Side-chain changes in a nanobody directed at sarcosine oxidase subunit gamma

A tryptophan on a β-strand, accompanied by valine, alanine and leucine, marks the binding site on the gamma subunit of an alphaproteobacterial sarcosine oxidase. The binder is a 120-residue nanobody, numbered sequentially like the target. Nothing here is measured in a laboratory: the structures are predicted, and each effect is judged from the computed interface.

Target sequence: MVERISAILKKNEKILNSKDECGIVFYENKNLILHQVSAWPDSLVSVGEKVSSELNLEMYPQPCKAVQSTDVAMLRIEPLKWWVLGSTINTMPIEKGSTLDISHSRTHIKITGDKTKIFLNRFLPIDFREHSFPVNTVASTTFHHVSVTIWRSKNYYEIFIPRAFASSLWELMLESASQFGYEIK

Starting nanobody: QVQLQESGGGSVQAGGSLRLSCVASGSSISDYRVDWYRQAPGKQRELVAGILTKGGTFYGDFVKGRFTISRDNAKNTVYLQMDSLKPEDTAVYYCAAQRLFSPDIDGLYWGHGTQVTVSS

Predicted structure:
Amino acid sequence: MVERISAILKKNEKILNSKDECGIVFYENKNLILHQVSAWPDSLVSVGEKVSSELNLEMYPQPCKAVQSTDVAMLRIEPLKWWVLGSTINTMPIEKGSTLDISHSRTHIKITGDKTKIFLNRFLPIDFREHSFPVNTVASTTFHHVSVTIWRSKNYYEIFIPRAFASSLWELMLESASQFGYEIK
Amino acid sequence: QVQLQESGGGSVQAGGSLRLSCVASGSSISDYRVDWYRQAPGKQRELVAGILTKGGTFYGDFVKGRFTISRDNAKNTVYLQMDSLKPEDTAVYYCAAQRLFSPDIDGLYWGHGTQVTVSS
């Protein structure tokens, strides 16, 4: 089997709450391709345009936003940094910026279900209501003192956890999720 | 659910060429991003190449223009043309199909692999 070793053990399990409901669904992206693009301040526009053009995206994202297509996404995680999800990126000239393959340093979990916002608010100090966190909003925040990135994609809430902390945070997530019922796919 | 089967592996001398095929059944391959990975004994799996649903391609750094990924949706097949092969390219090669942003949660499928051996 050709598969990266996950930092968390995937269990195909389904736990219902006291009303026999399953309010949350988890899915780990075990084939993560994630590259960080950093730009010098005076090269921000040119780097953003080069990368978005390379990915066939209409534009690069503004602060705290993402732009996605069918296969790839470009997330603006910091004022001078993007993450590219789903593709590699060509090497950047050193005078303009840099690229770094961070695929092996993050655990990527997709979360959906009608109880997802309430569940996430138990850990993340973010207002997930539609007016505050619409589709393609990106935030860097803390989950029990660990820096994480969360993105509301078209179909999911997607969280990126540093690999070193993924197992322990996963256990906390499942413990809390049992109150709503959950399934791991 | 898509099922994938690789073929085209074998033994070749350094500098030679091979073309790998990844044939899909059960679903149209046109709906998936398809990647090739390789794994040598005792080493971690590494990305070789990928092709997006709209035809964009990307490659691992070690490829350096030697490999070309392509798709033929009419034959439900993705190819990896490998030229200028080196002994360090010896590995089992796997194709994988994925829908990264689909409403379907479970969208990662693997083939069984094909062995490539490059002798010096």

The nanobody's CDR3 loop lies against that tryptophan, the target's Trp151, and extends to Tyr27 and Tyr156. CDR1 and CDR2 meet the target's loops around Gly86 and Asp71. Every change is made in the nanobody, and each candidate is compared with the baseline, the best design so far.

The first candidate has arginine in place of Asp35 in CDR1 and valine in place of Tyr59 in CDR2. The aspartate grazes the target's Asn31 and Ile33, and the tyrosine grazes Thr88. Against the baseline, this variant loses heavily on predicted affinity. No reliable complex emerges. The long, positive arginine may crowd the interface, but the valine could also be responsible.

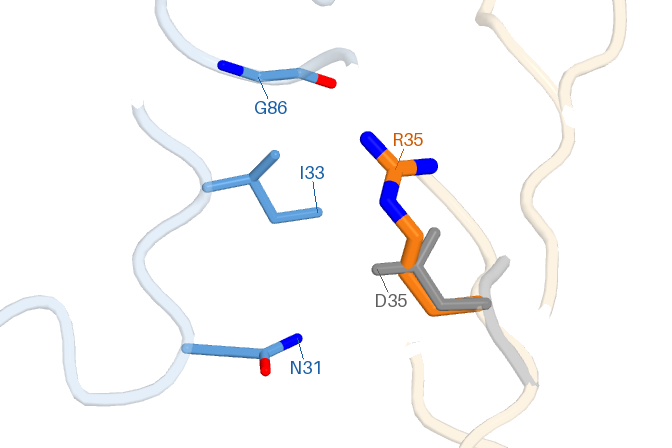
Arginine in place of Asp35, overlaid on the baseline pose near the target's Asn31, Ile33 and Gly86, with the old side chain gray, the new one orange and target residues blue. These views use one predicted model apiece and draw its polar contacts as dashes; the description keeps to bonds found in a majority of the models.

Glycine in place of Ser102 alters a CDR3 residue whose backbone hydrogen-bonds to the target's Tyr156. Once glycine is in the sequence, predicted affinity is higher, and this becomes the baseline. The bond persists, and the binder's Ile105 gains packing and a backbone hydrogen bond with the target's Lys110, although framework contacts with Asn31 and Met1 lapse. Glycine's backbone freedom probably lets the loop settle more closely.

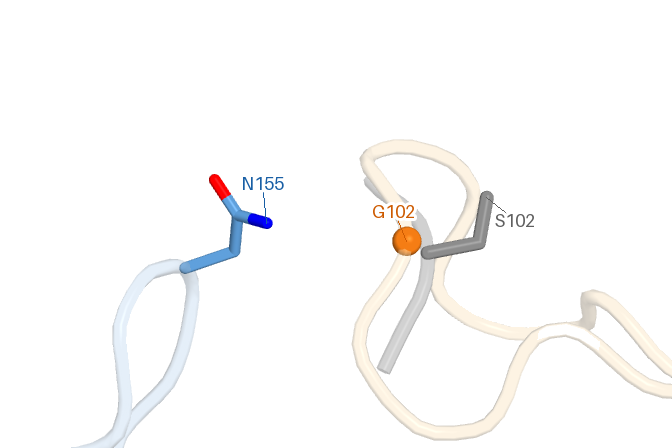
Glycine in place of Ser102, beside the target's Asn155.

Leucine in place of Phe101 removes a CDR3 ring that rests against the target's Asp71, Val72, Ala73, Leu85 and Trp151, while its backbone bonds to Asn155. Swapping in leucine is expected to leave a much weaker binder. The residue now lies against the target's Gln68, Ser69, Thr70 and Lys154, and the binder's Pro103 loses its bond to Tyr156. Leucine apparently cannot fill the hydrophobic pocket as the flat ring does.

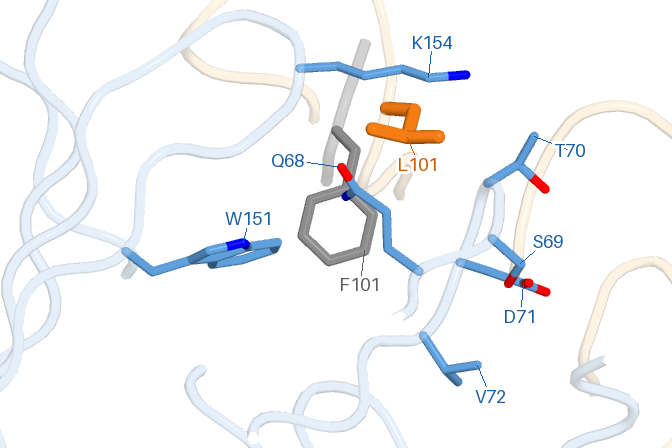
Leucine in place of Phe101, with the target's Gln68 to Val72, Trp151 and Lys154.

The next candidate has leucine in place of Ile105 and isoleucine in place of Leu108, both in CDR3. Ile105 sits against the target's Val25, Tyr27, Lys110, Tyr156 and Lys185, while Leu108 only brushes Tyr27 and Asn31. With these changes, the nanobody is predicted to bind far worse. Ile108 meets Asn31, but Leu105 gives up Val25 and the backbone bonds to Lys110 and Tyr156. Altered branching at 105 may displace the loop, though neither change is tested alone.

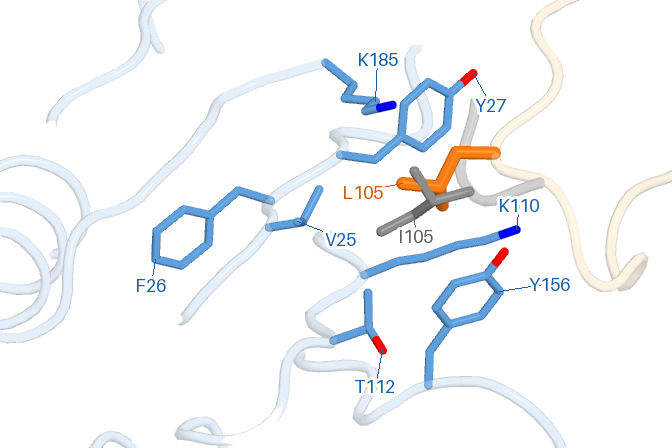
Leucine in place of Ile105, with the target's Val25, Tyr27, Lys110, Tyr156 and Lys185.

Tryptophan in place of Phe101, the ring beside the target's Trp151, comes with methionine in place of the lightly engaged Leu108. If tested, this pair should come out far behind the baseline. The model finds no convincing pose. The larger indole may overfill the pocket, although methionine cannot be cleared.

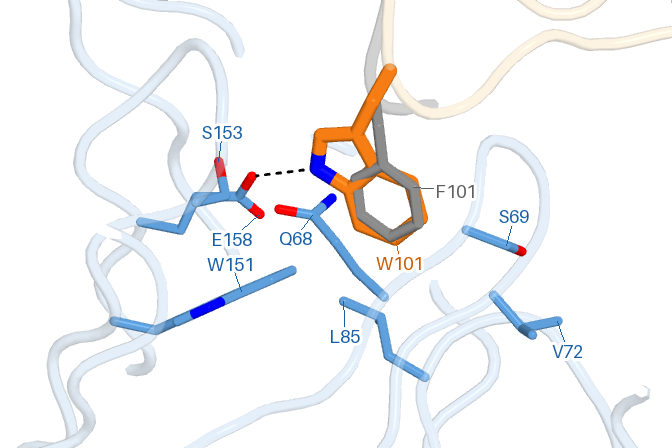
Tryptophan in place of Phe101, with the target's Val72, Leu85, Trp151 and Glu158.

Isoleucine in place of Phe101 offers a branched aliphatic group to the same pocket. Against the baseline, the variant loses by a wide margin on computed affinity. Like leucine, it moves to the target's Gln68, Ser69 and Thr70, and the binder's Ile105 loses its bond to Lys110. Hydrophobicity without the ring's shape seems insufficient.

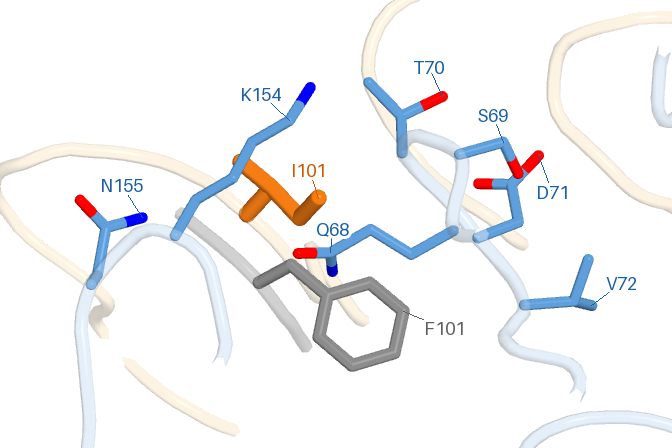
Isoleucine in place of Phe101, with the target's Gln68 to Val72, Lys154 and Asn155.

Threonine in place of Gly102 accompanies glycine in place of Asp106. Gly102 bonds to the target's Tyr156, and Asp106, also in CDR3, leans on Tyr27 and Lys185. Once both are in the sequence, expected affinity is much lower. Thr102 loses the bond, Gly106 scarcely reaches Tyr27, and the binder's Ile105 no longer bonds to Lys110. A branched residue may strain the loop, and losing the aspartate may remove an attraction to Lys185.

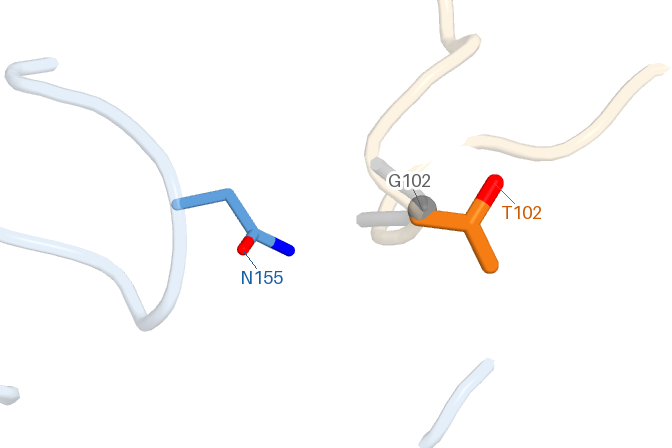
Threonine in place of Gly102, beside the target's Asn155.

In CDR2, aspartate in place of Lys54 is paired with methionine in place of Phe58. The lysine skims the target's Asn56 and Asp71, and the phenylalanine covers Ile33, Ser87 and Thr88. Swapping in both yields a predicted stronger binder, and both are carried forward. Asp54 hydrogen-bonds to Asn56, while Met58 keeps the ring's partners. The new bond is a plausible cause, but the pairing leaves the credit unassigned.

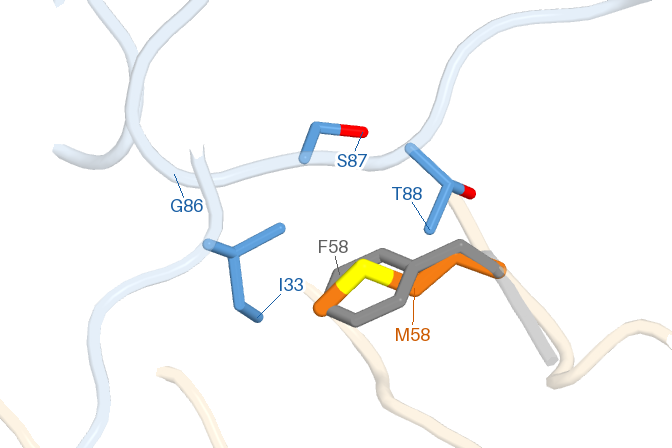
Methionine in place of Phe58, with the target's Ile33, Gly86, Ser87 and Thr88.

Glutamate in place of Thr53 alters a CDR2 residue that hydrogen-bonds to the target's Asp71 through both backbone and side chain. With this change, the nanobody is predicted to bind much worse. It cannot be placed with confidence, probably because a small hydrogen-bond donor gives way to a longer acid that repels Asp71.

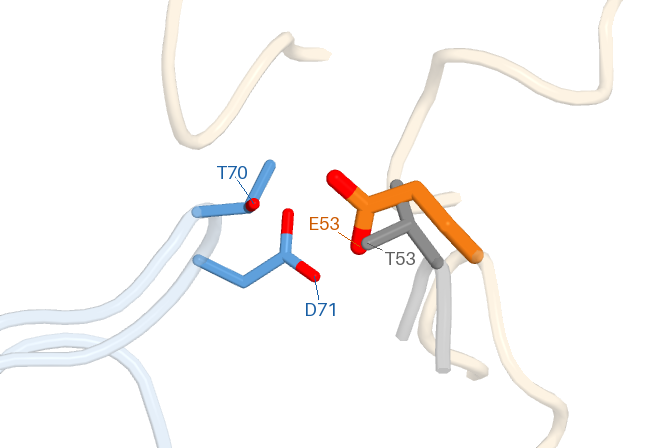
Glutamate in place of Thr53, overlaid on the baseline pose near the target's Thr70 and Asp71.

Threonine in place of Arg33 comes with proline in place of Tyr59. The CDR1 arginine hydrogen-bonds to the backbone of the target's Gly86, and the tyrosine lightly touches Thr88. If tested, the pair should fall well behind the baseline. No dependable pose is found. Threonine is probably too short to reach Gly86, and proline may distort the backbone; either could suffice.

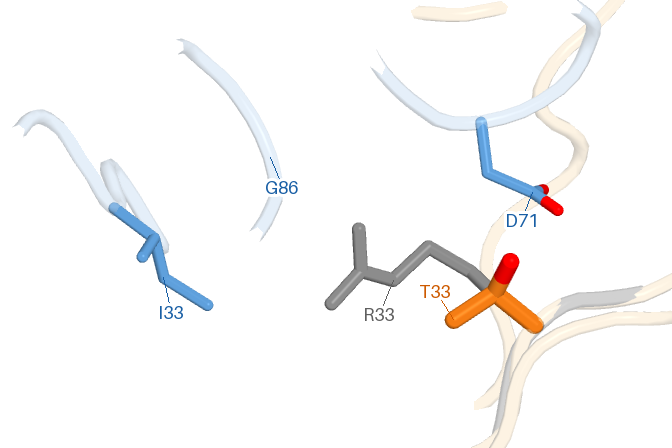
Threonine in place of Arg33, overlaid on the baseline pose near the target's Ile33, Asp71 and Gly86.

Glutamate in place of Leu52 changes a CDR2 side chain that lies against the target's Asp71. Against the baseline, the variant loses badly on modelled affinity. The complex again becomes uncertain, consistent with repulsion when a second carboxylate approaches Asp71.

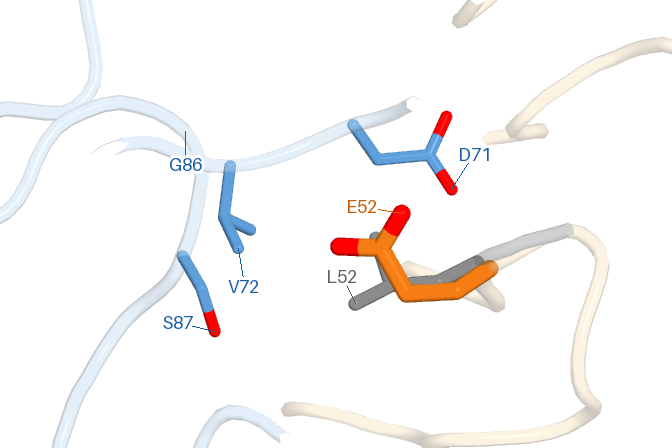
Glutamate in place of Leu52, overlaid on the baseline pose near the target's Asp71, Val72, Gly86 and Ser87.

Leucine in place of Ile105 returns, now with alanine in place of Asp106. Both original residues contact the target's Tyr27 and Lys185. Once these changes are present, predicted affinity is lower. Leu105 retains its packing and adds Thr112 but loses the backbone bond to Lys110, and Ala106 has no lasting contact. Either loss could explain the decline, which is milder than when Leu105 accompanies Ile108.

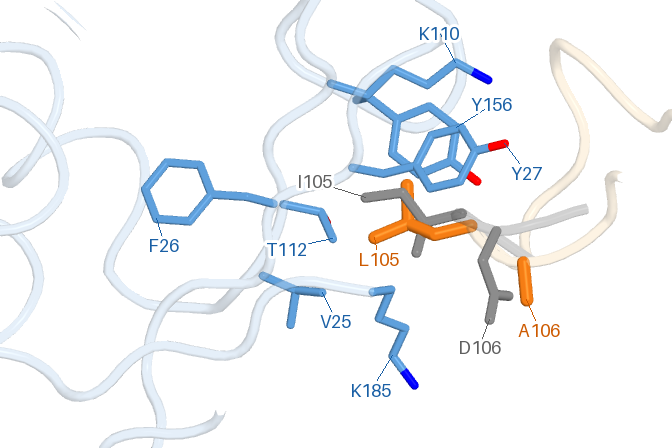
Leucine in place of Ile105 and alanine in place of Asp106, with the target's Val25, Tyr27, Lys110, Thr112, Tyr156 and Lys185.

Aspartate in place of Phe101 puts a charge where the ring meets the target's Val72, Leu85 and Trp151. Swapping it in is expected to leave a far weaker binder. No credible pose results. Burying a carboxylate among hydrophobic residues, close to Asp71, is likely to be costly.

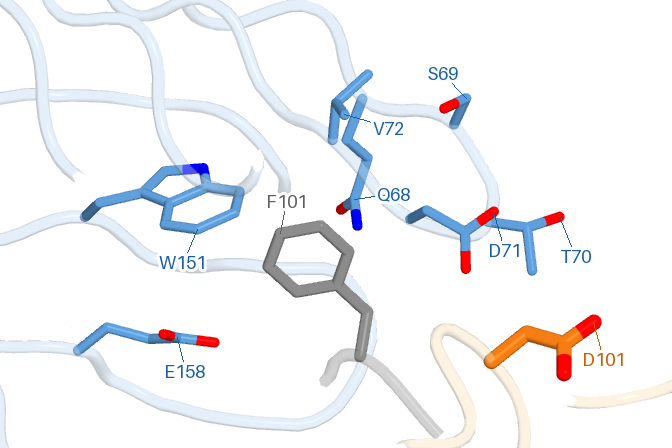
Aspartate in place of Phe101, overlaid on the baseline pose near the target's Asp71, Val72, Trp151 and Glu158.

Asparagine in place of Gly102 joins phenylalanine in place of Asp106, the residues that meet the target's Tyr156 and its Tyr27 and Lys185, respectively. With both made, the nanobody is predicted to bind far worse. Asn102 keeps the Tyr156 bond, and Phe106 meets Lys185 and bonds to Tyr27 through its backbone. However, the binder's Ile105 loses Lys110 entirely and its bond to Tyr156, suggesting that the added bulk shifts the loop.

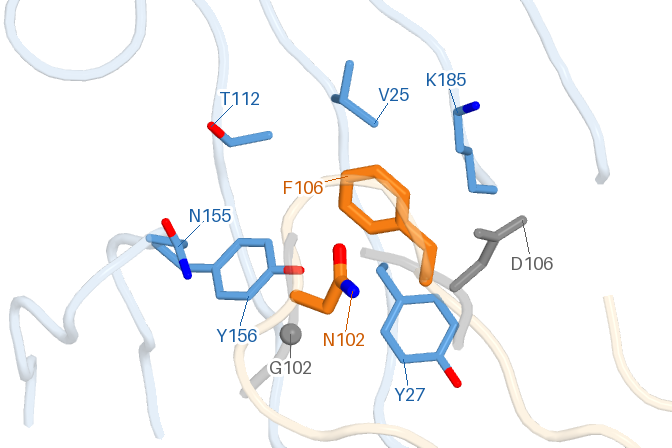
Asparagine in place of Gly102 and phenylalanine in place of Asp106, with the target's Val25, Tyr27, Asn155, Tyr156 and Lys185.

Phenylalanine in place of Met58 restores the original residue over the target's Ile33, Ser87 and Thr88, alongside valine in place of Leu108, which brushes Tyr27 and Asn31. If tested, this candidate should come out ahead, and it becomes the baseline. Both positions keep the same partners, while the binder's Arg33, Leu47 and Leu52 gain packing against the target's Gly86, Ile33 and Val72, respectively. The nanobody may seat more snugly, but the contacts do not reveal which change is responsible.

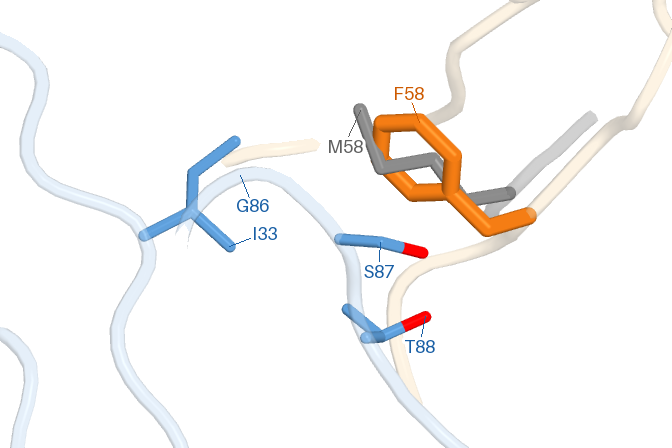
Phenylalanine in place of Met58, with the target's Ile33, Gly86, Ser87 and Thr88.

Methionine in place of Leu52 is combined with aspartate in place of Pro103. The leucine touches the target's Asp71 and Val72, and the proline's backbone bonds to Tyr156. Against the baseline, the variant loses heavily on predicted affinity. Met52 keeps both partners, but Gly102 and Asp103 lose their Tyr156 bonds, and Ile105 parts from the target's Lys110. The lost contacts cluster in CDR3, suggesting that proline's rigidity matters, though the change is not isolated.

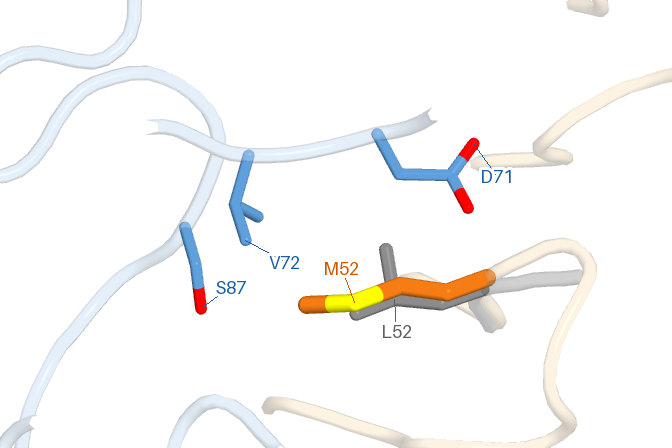
Methionine in place of Leu52, with the target's Asp71, Val72 and Ser87.

The best design has aspartate in place of Lys54, glycine in place of Ser102 and valine in place of Leu108. Its modelled interface is confident, and it is predicted to bind far better than the starting nanobody.

Final nanobody: QVQLQESGGGSVQAGGSLRLSCVASGSSISDYRVDWYRQAPGKQRELVAGILTDGGTFYGDFVKGRFTISRDNAKNTVYLQMDSLKPEDTAVYYCAAQRLFGPDIDGVYWGHGTQVTVSS

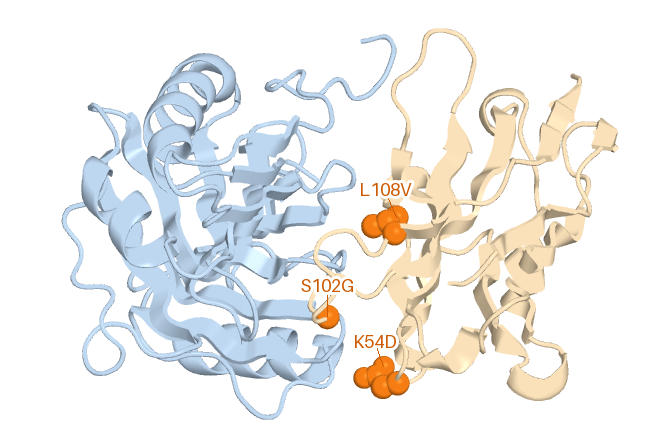
The final complex, with the target pale blue, the binder pale orange and the side chains that differ from the start as orange spheres.

The predictions favor a binder with phenylalanine at 101, filling the pocket formed by the target's Val72, Ala73, Leu85 and Trp151. They favor glycine at 102 and, less certainly, proline at 103, both bonding through the backbone to the target's Tyr156. Ile105 against the target's Val25, Tyr27 and Lys110 appears worth keeping, as does Asp106, although both are varied only in pairs.

Beside the target's Asp71, the models prefer a hydrophobic residue at 52 and a small hydrogen-bond donor at 53. The best design also uses Arg33 to reach the target's Gly86 and Phe58 to cover Ile33, while the individual benefits of Asp54 and Val108 remain unresolved. The predictions argue against acids at 52, 53 or 101, aliphatic substitutes for the Phe101 ring, and added bulk at 102.